Mutations in a minibinder against a bacterial endonuclease

The target is a bacterial endonuclease: MSRRRKAPTGHVYLIHFQTRYRHAGHYLGFATDLEQRLDQHRAGRGARLLEVVGGAGIGWKVVRVWAGDRAFERTLKRRKKAPKRLCPICRGDTAYDDVDERGLRPPGMDGCGA

The starting binder: QEKVSINITDFLKKNYGISEKSKLYRKILKSIEKELGPGYGDYFVRDGGKVYVITPSSKYLSPKQARDNMYDDLKLIVDENQ

This is the structural model for those sequences.
Amino acid sequence: MSRRRKAPTGHVYLIHFQTRYRHAGHYLGFATDLEQRLDQHRAGRGARLLEVVGGAGIGWKVVRVWAGDRAFERTLKRRKKAPKRLCPICRGDTAYDDVDERGLRPPGMDGCGA
Amino acid sequence: QEKVSINITDFLKKNYGISEKSKLYRKILKSIEKELGPGYGDYFVRDGGKVYVITPSSKYLSPKQARDNMYDDLKLIVDENQ
């Protein structure tokens, strides 16, 4: 079905929960329109796990984004401990409070480089 | 979409002293290809005896972010396979 060197169809993203909800500390998702998908999650829609996490008063942040397709998301979901291996917070590279969500709308920093 | 090219062969030699002629190089390269394999937006190119990974950028993942992202993933794979 997929061809080699096929252009990505969307983005895969990794969300870190501020505290664990039951056995879950992360959410891996895929979206063809990442901004729209994250807006759904922020409104408590689009994923049952994130709805429940939000209902429990647990904050969350997007910590990684990749350009990719749905097959990649499935591959990551099947690997044991992949979210912890990929998460900069769980690796100790940064603290939750210090994460500047690299997402669709960083506050006041649209393409700032100068 | 703009694509970013990273020379894995040179990355391994420069950052880890891992020669392309060594058994360790072949082991780690296989692990990299396995971990970053099918369904990933990345793909691998062999040219001039070197191995490159090509990784896409997008409006939500700048070329710099895509490069940094790939280096992080490569570092994790190398560290886990030494």

All structures here, and every rise or fall in binding, are computational predictions that no measurement has confirmed.

The first mutant carries Y40D in a binder loop, and it ranks lower than the starting design. Tyr40 rests against the target's Trp66 and Phe72, whereas with aspartate no reliable binding pose emerges. A small, charged side chain is probably a poor partner for these aromatic rings.

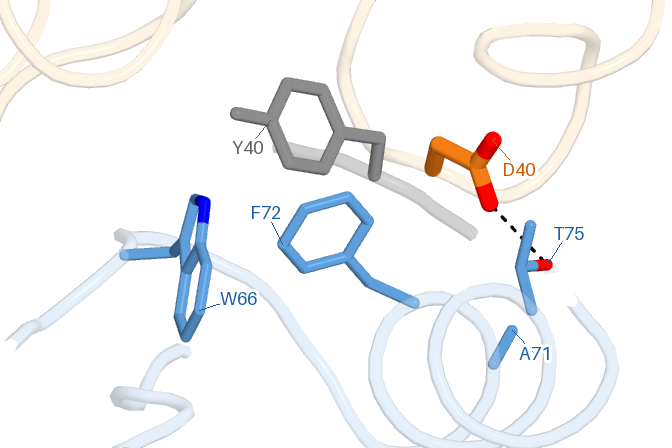
Y40D beside target Trp66, Ala71, Phe72 and Thr75, with the old side chain gray, the new one orange and target residues blue. Throughout, dashed lines are the polar contacts of just the one model drawn; the text follows the consensus of the predictions, so the two can differ.

With D42N, in the binder's second strand, computed binding goes up. Neither side chain keeps a steady contact with the target, so the contacts do not explain the gain. This mutant becomes the running best.

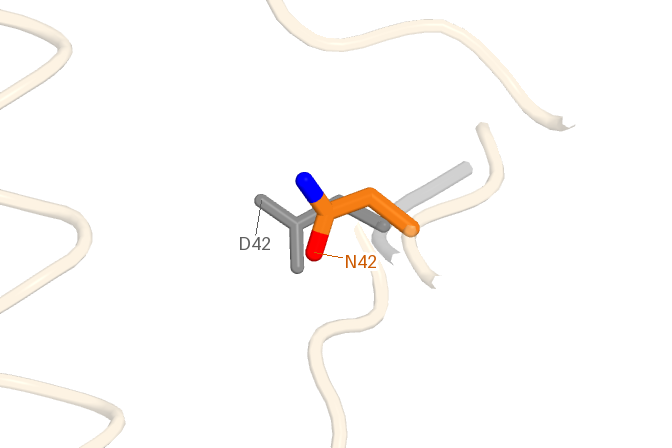
D42N, with no target residue near enough to draw.

Combining the loop mutations G39S and Y40D with E80H in the third helix makes the modelled interface deteriorate sharply. Beforehand, binder Gly39 only grazes the target, Tyr40 meets target Ala71, Phe72 and Thr75, and Glu80 forms salt bridges with target Arg79 and Arg85. The mutant cannot be placed with confidence. Y40D is already unfavorable alone, but each mutation's share here is unknown.

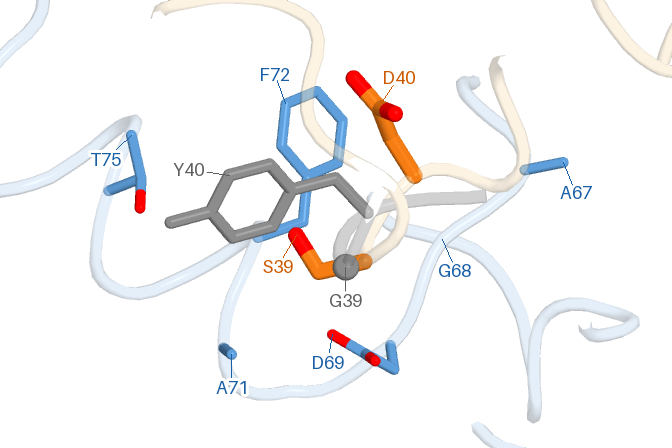
Y40D and G39S near target Asp69, Ala71, Phe72 and Thr75.

The loop mutant L61A ranks far lower than the running best. Binder Leu61 lies against target Trp66, and alanine leaves no dependable pose, perhaps because a methyl group covers too little of the ring.

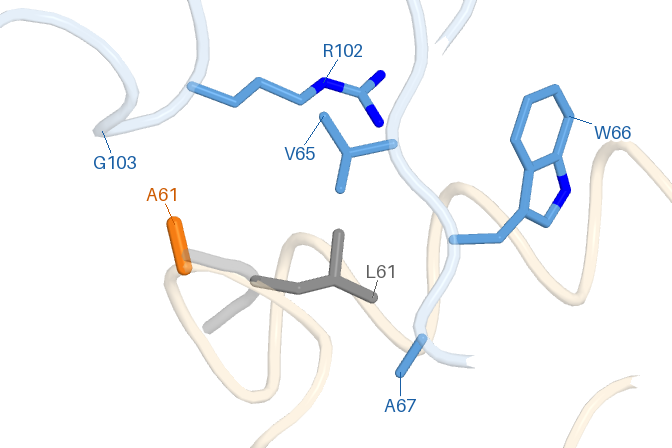
L61A overlaid on the earlier pose, near target Val65, Trp66 and Ala67.

D73L, in the third helix, improves the modelled interface and is carried forward. Binder Asp73 makes a salt bridge to target Arg64 and a hydrogen bond to Trp66. Leucine trades these for nonpolar contact with target Trp66, Phe72 and Leu86, while binder Leu61 reaches target Ala67 and binder Asp72 meets target Arg64. This largely hydrophobic patch seems to suit leucine better than a carboxylate, which is costly to strip of water.

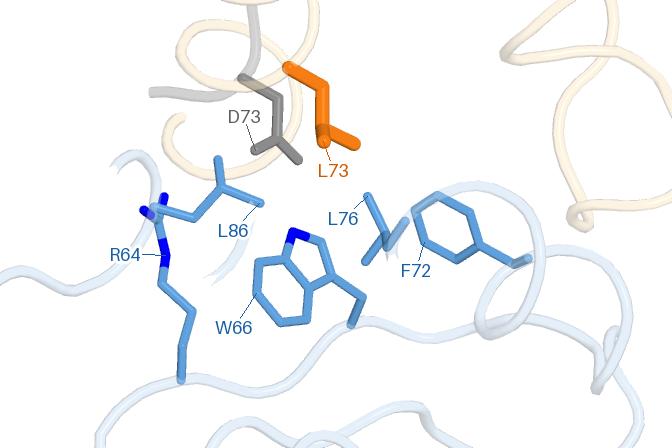
D73L among target Arg64, Trp66, Phe72, Leu76 and Leu86.

Computed binding goes down with P56M in the third strand. Proline sits against target Pro8, whereas methionine only brushes Ala67. Binder Lys59 and Tyr60 gain contacts with target Glu35, but packing is lost at target His11 and Ala67. The compact, rigid proline may position the following loop better.

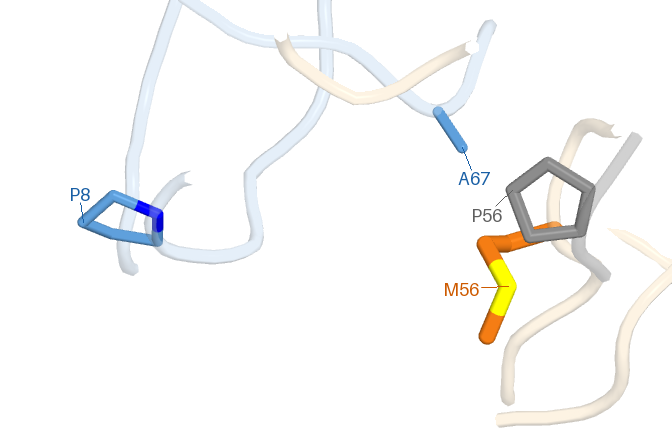
P56M beside target Pro8 and Ala67.

L61V sends computed binding up sharply and joins the running best. Where leucine touches target Trp66 and Ala67, valine touches Val65 and Trp66. Next door, binder Tyr60 gains packing and a hydrogen bond with target Glu35, although binder Glu80 loses its salt bridge to target Arg85. Valine may seat the loop more snugly on the target strand while keeping bulk that alanine lacks.

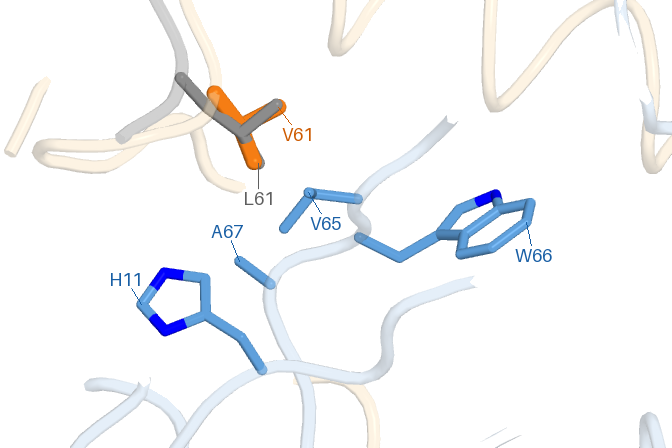
L61V with target His11, Val65, Trp66 and Ala67.

A mutant with K3Q in the first strand and Y40T and Y60Q in the loops ranks lower. Binder Lys3 has little contact to lose, but Thr40 gives up target Phe72. Binder Tyr60 nestles among target His11, Leu34, Glu35 and Leu104, whereas glutamine meets only Thr9. The binder shifts, and its Ser58 loses a hydrogen bond to target His11. Removing either ring could contribute.

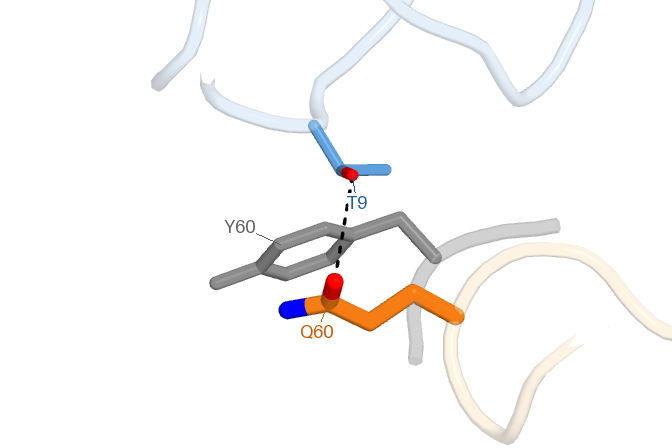
Y60Q near target Thr9, with the old binder overlaid on the new pose.

With Y60I alone, the modelled interface deteriorates greatly. Isoleucine also leaves the tyrosine's site for target Thr9. The binder moves, gaining contacts at target Ala67 but losing those at Pro8 and His11. Hydrophobicity alone is apparently not enough here, and a side chain branched close to the backbone may fit poorly.

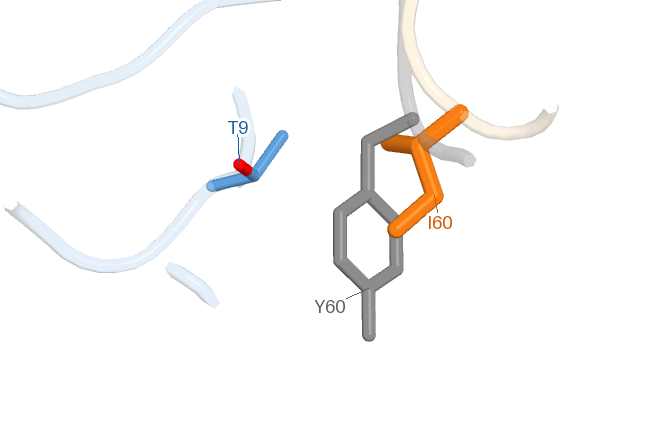
Y60I near target Thr9, with the old binder overlaid on the new pose.

Q1R at the binder's N-terminus, together with Y40M and E80V, brings computed binding down. Position 1 contributes little contact either way, and Met40 still touches target Phe72. Binder Val80 leans on target Arg79 but cannot form the glutamate's salt bridge, a plausible cause that this mutant does not isolate.

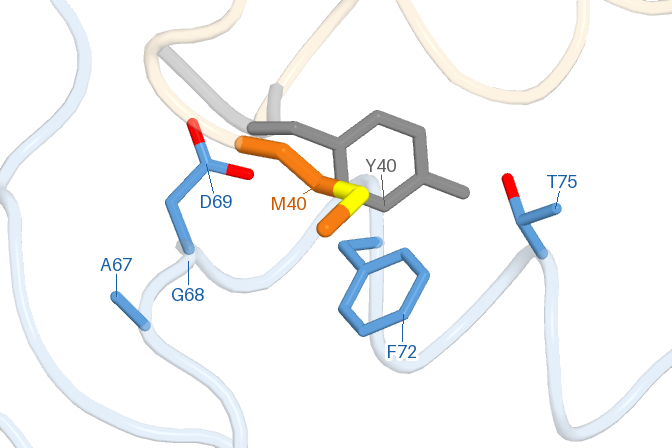
Y40M near target Ala67, Gly68, Asp69, Phe72 and Thr75.

Y60L ranks lower than the running best. Leucine keeps target His11 and Leu34 but loses Leu104 and Glu35, including the hydrogen bond. Partly filling the tyrosine's site may be why it costs less than isoleucine.

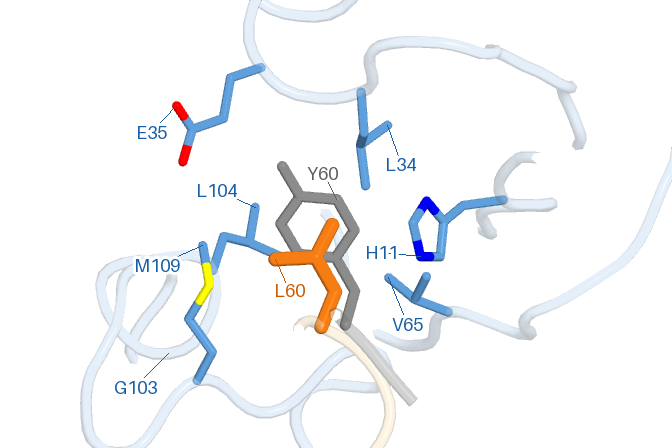
Y60L among target His11, Leu34, Glu35 and Leu104.

When the loop mutations G41H and V61W accompany L76M in the third helix, computed binding goes down steeply. Binder His41 only skims target Lys6, and Met76 adds contacts around target Arg85. Binder Trp61 leaves target Val65 and Trp66 for Thr9, Ala67 and Gly68, and the shifted binder loses the hold of its Ser58 on target His11. Tryptophan may be too large for the valine's place, though the effects cannot be separated.

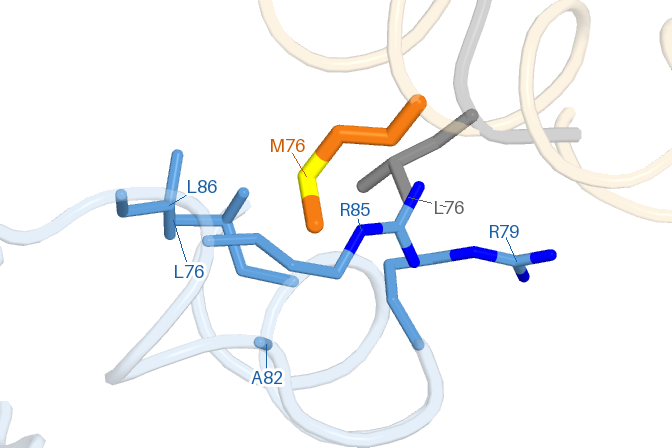
L76M with target Leu76, Arg79, Ala82, Arg85 and Leu86.

G41L, with L76N and D79E in the third helix, improves the modelled interface, and all three enter the running best. Binder Gly41 hardly reaches target Pro8, while Leu41 settles on target Gly68 and Asp69. Binder Asn76 gives up target Leu86 but hydrogen-bonds to Arg85, with which binder Glu79 retains a salt bridge. The pose shifts, adding backbone hydrogen bonds from binder Glu35 to target Thr75 and from binder Tyr40 to target Asp69, as the tyrosine leaves Phe72. No single mutation can be given the credit.

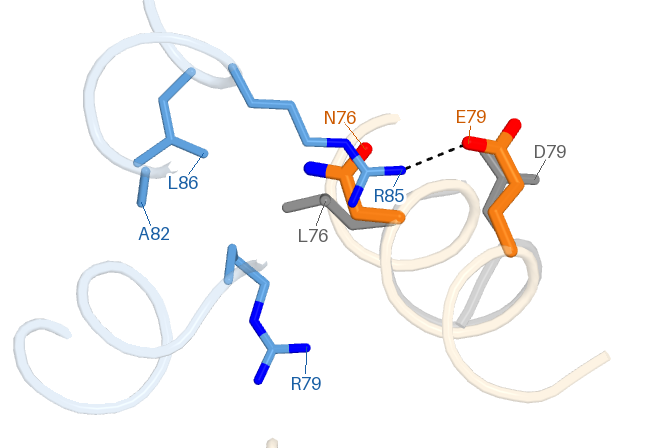
L76N and D79E beside target Arg79, Ala82, Arg85 and Leu86.

E80Q ranks far lower. In the running best, binder Glu80 pairs with target Arg79 and Arg85 and hydrogen-bonds to the Lys80 backbone. Glutamine merely grazes Arg79, and binder Leu73 and Asn76 lose contacts too. Since glutamine is nearly the same size as glutamate, the negative charge is probably what this basic patch needs.

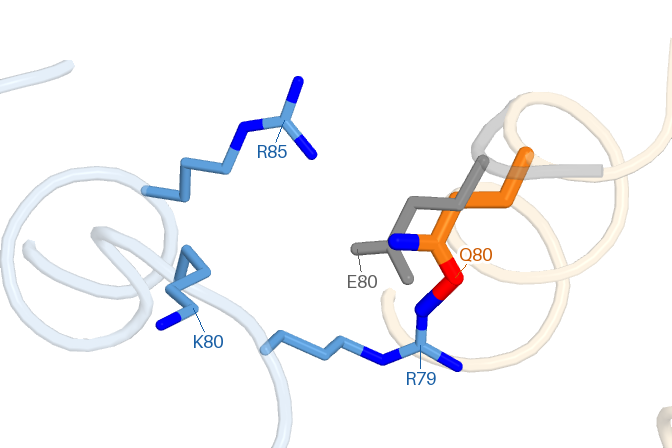
E80Q with target Arg79, Lys80 and Arg85.

The modelled interface deteriorates with E35N in the second helix plus K59N and Y60H. Binder Asn35 replaces salt bridges to target Arg78 and Arg79 with a hydrogen bond to Arg79. Binder Asn59 newly touches target Pro106, and binder His60 keeps the tyrosine's partners and adds others. The lost charge pairing may outweigh these additions, but it is not tested alone.

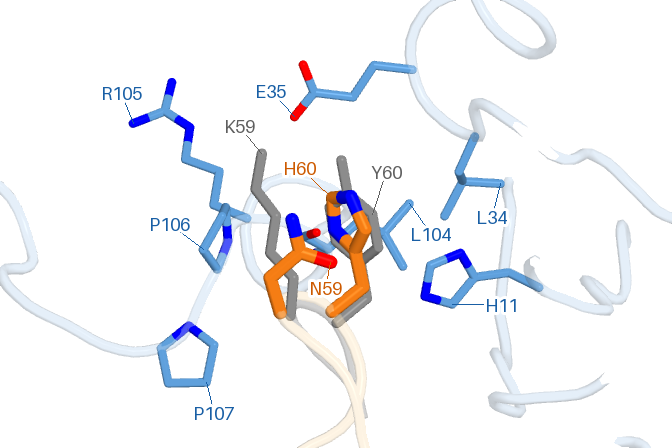
Y60H and K59N near target His11, Leu34, Glu35, Leu104 and Pro106.

The reversion N76L leaves computed binding about unchanged, and the running best keeps Asn76. Leucine exchanges the hydrogen bond to target Arg85 for packing against Arg79, Arg85 and Leu86. The two seem comparable, suggesting that the earlier gain owes more to G41L, D79E or both.

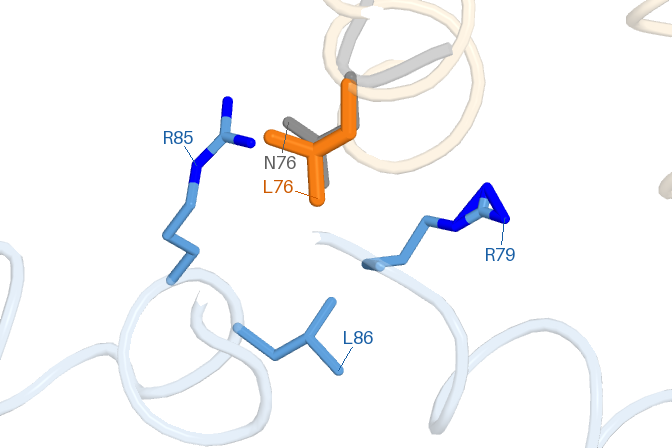
N76L beside target Arg79, Arg85 and Leu86.

With Y60S, computed binding goes down a long way. Tyrosine spans target His11, Leu34 and Leu104, while the serine mutant has no convincing pose. A hydroxyl without the ring presumably leaves this site unfilled.

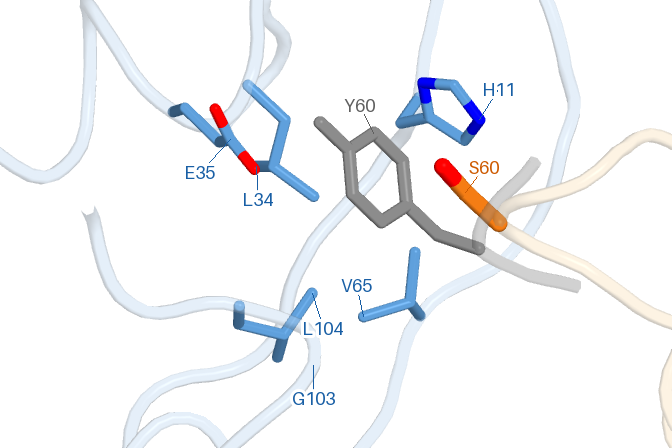
Y60S overlaid on the earlier pose, near target His11, Leu34, Glu35 and Leu104.

The loop mutant P38A ranks about level with the running best and is not kept. Proline and alanine both make only glancing contact with target Ala71, as expected of a position at the interface's edge.

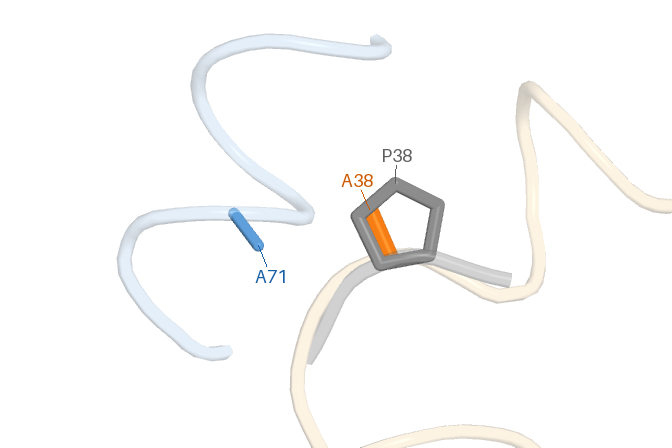
P38A beside target Ala71.

The overall best design carries G41L, D42N, L61V, D73L, L76N and D79E, and ranks far higher than the start, with a confidently predicted interface: QEKVSINITDFLKKNYGISEKSKLYRKILKSIEKELGPGYLNYFVRDGGKVYVITPSSKYVSPKQARDNMYDLLKNIVEENQ

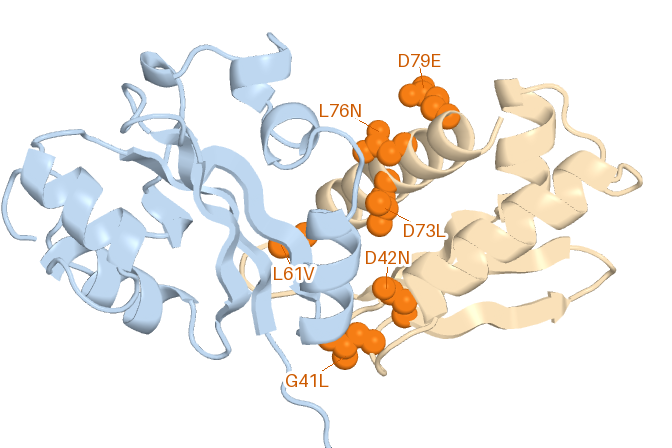
The final complex, with the target pale blue, the binder pale orange and side chains that differ from the start as orange spheres.

Against this target, the predictions favor acidic side chains facing the arginines. Binder Glu80, paired with target Arg79 and Arg85, is the best supported, and binder Glu35, Asp72 and Glu79 add further salt bridges. They also favor nonpolar side chains of the right shape: leucine at binder position 73 by target Phe72, valine at 61 against target Val65 and Trp66, and tyrosine at 60 among target His11, Leu34 and Leu104. Binder Tyr40 and Pro56 are worth keeping, as are Asn42 and, less certainly, Leu41. Binder Ser58 and Asn69 supply hydrogen bonds but are untested, while position 76 accepts asparagine or leucine and position 38 proline or alanine. In the binder, the predictions argue against neutralizing Glu80, placing aspartate at 40 or 73, shrinking 61 to alanine, or replacing the ring at 60 with an aliphatic or small polar side chain.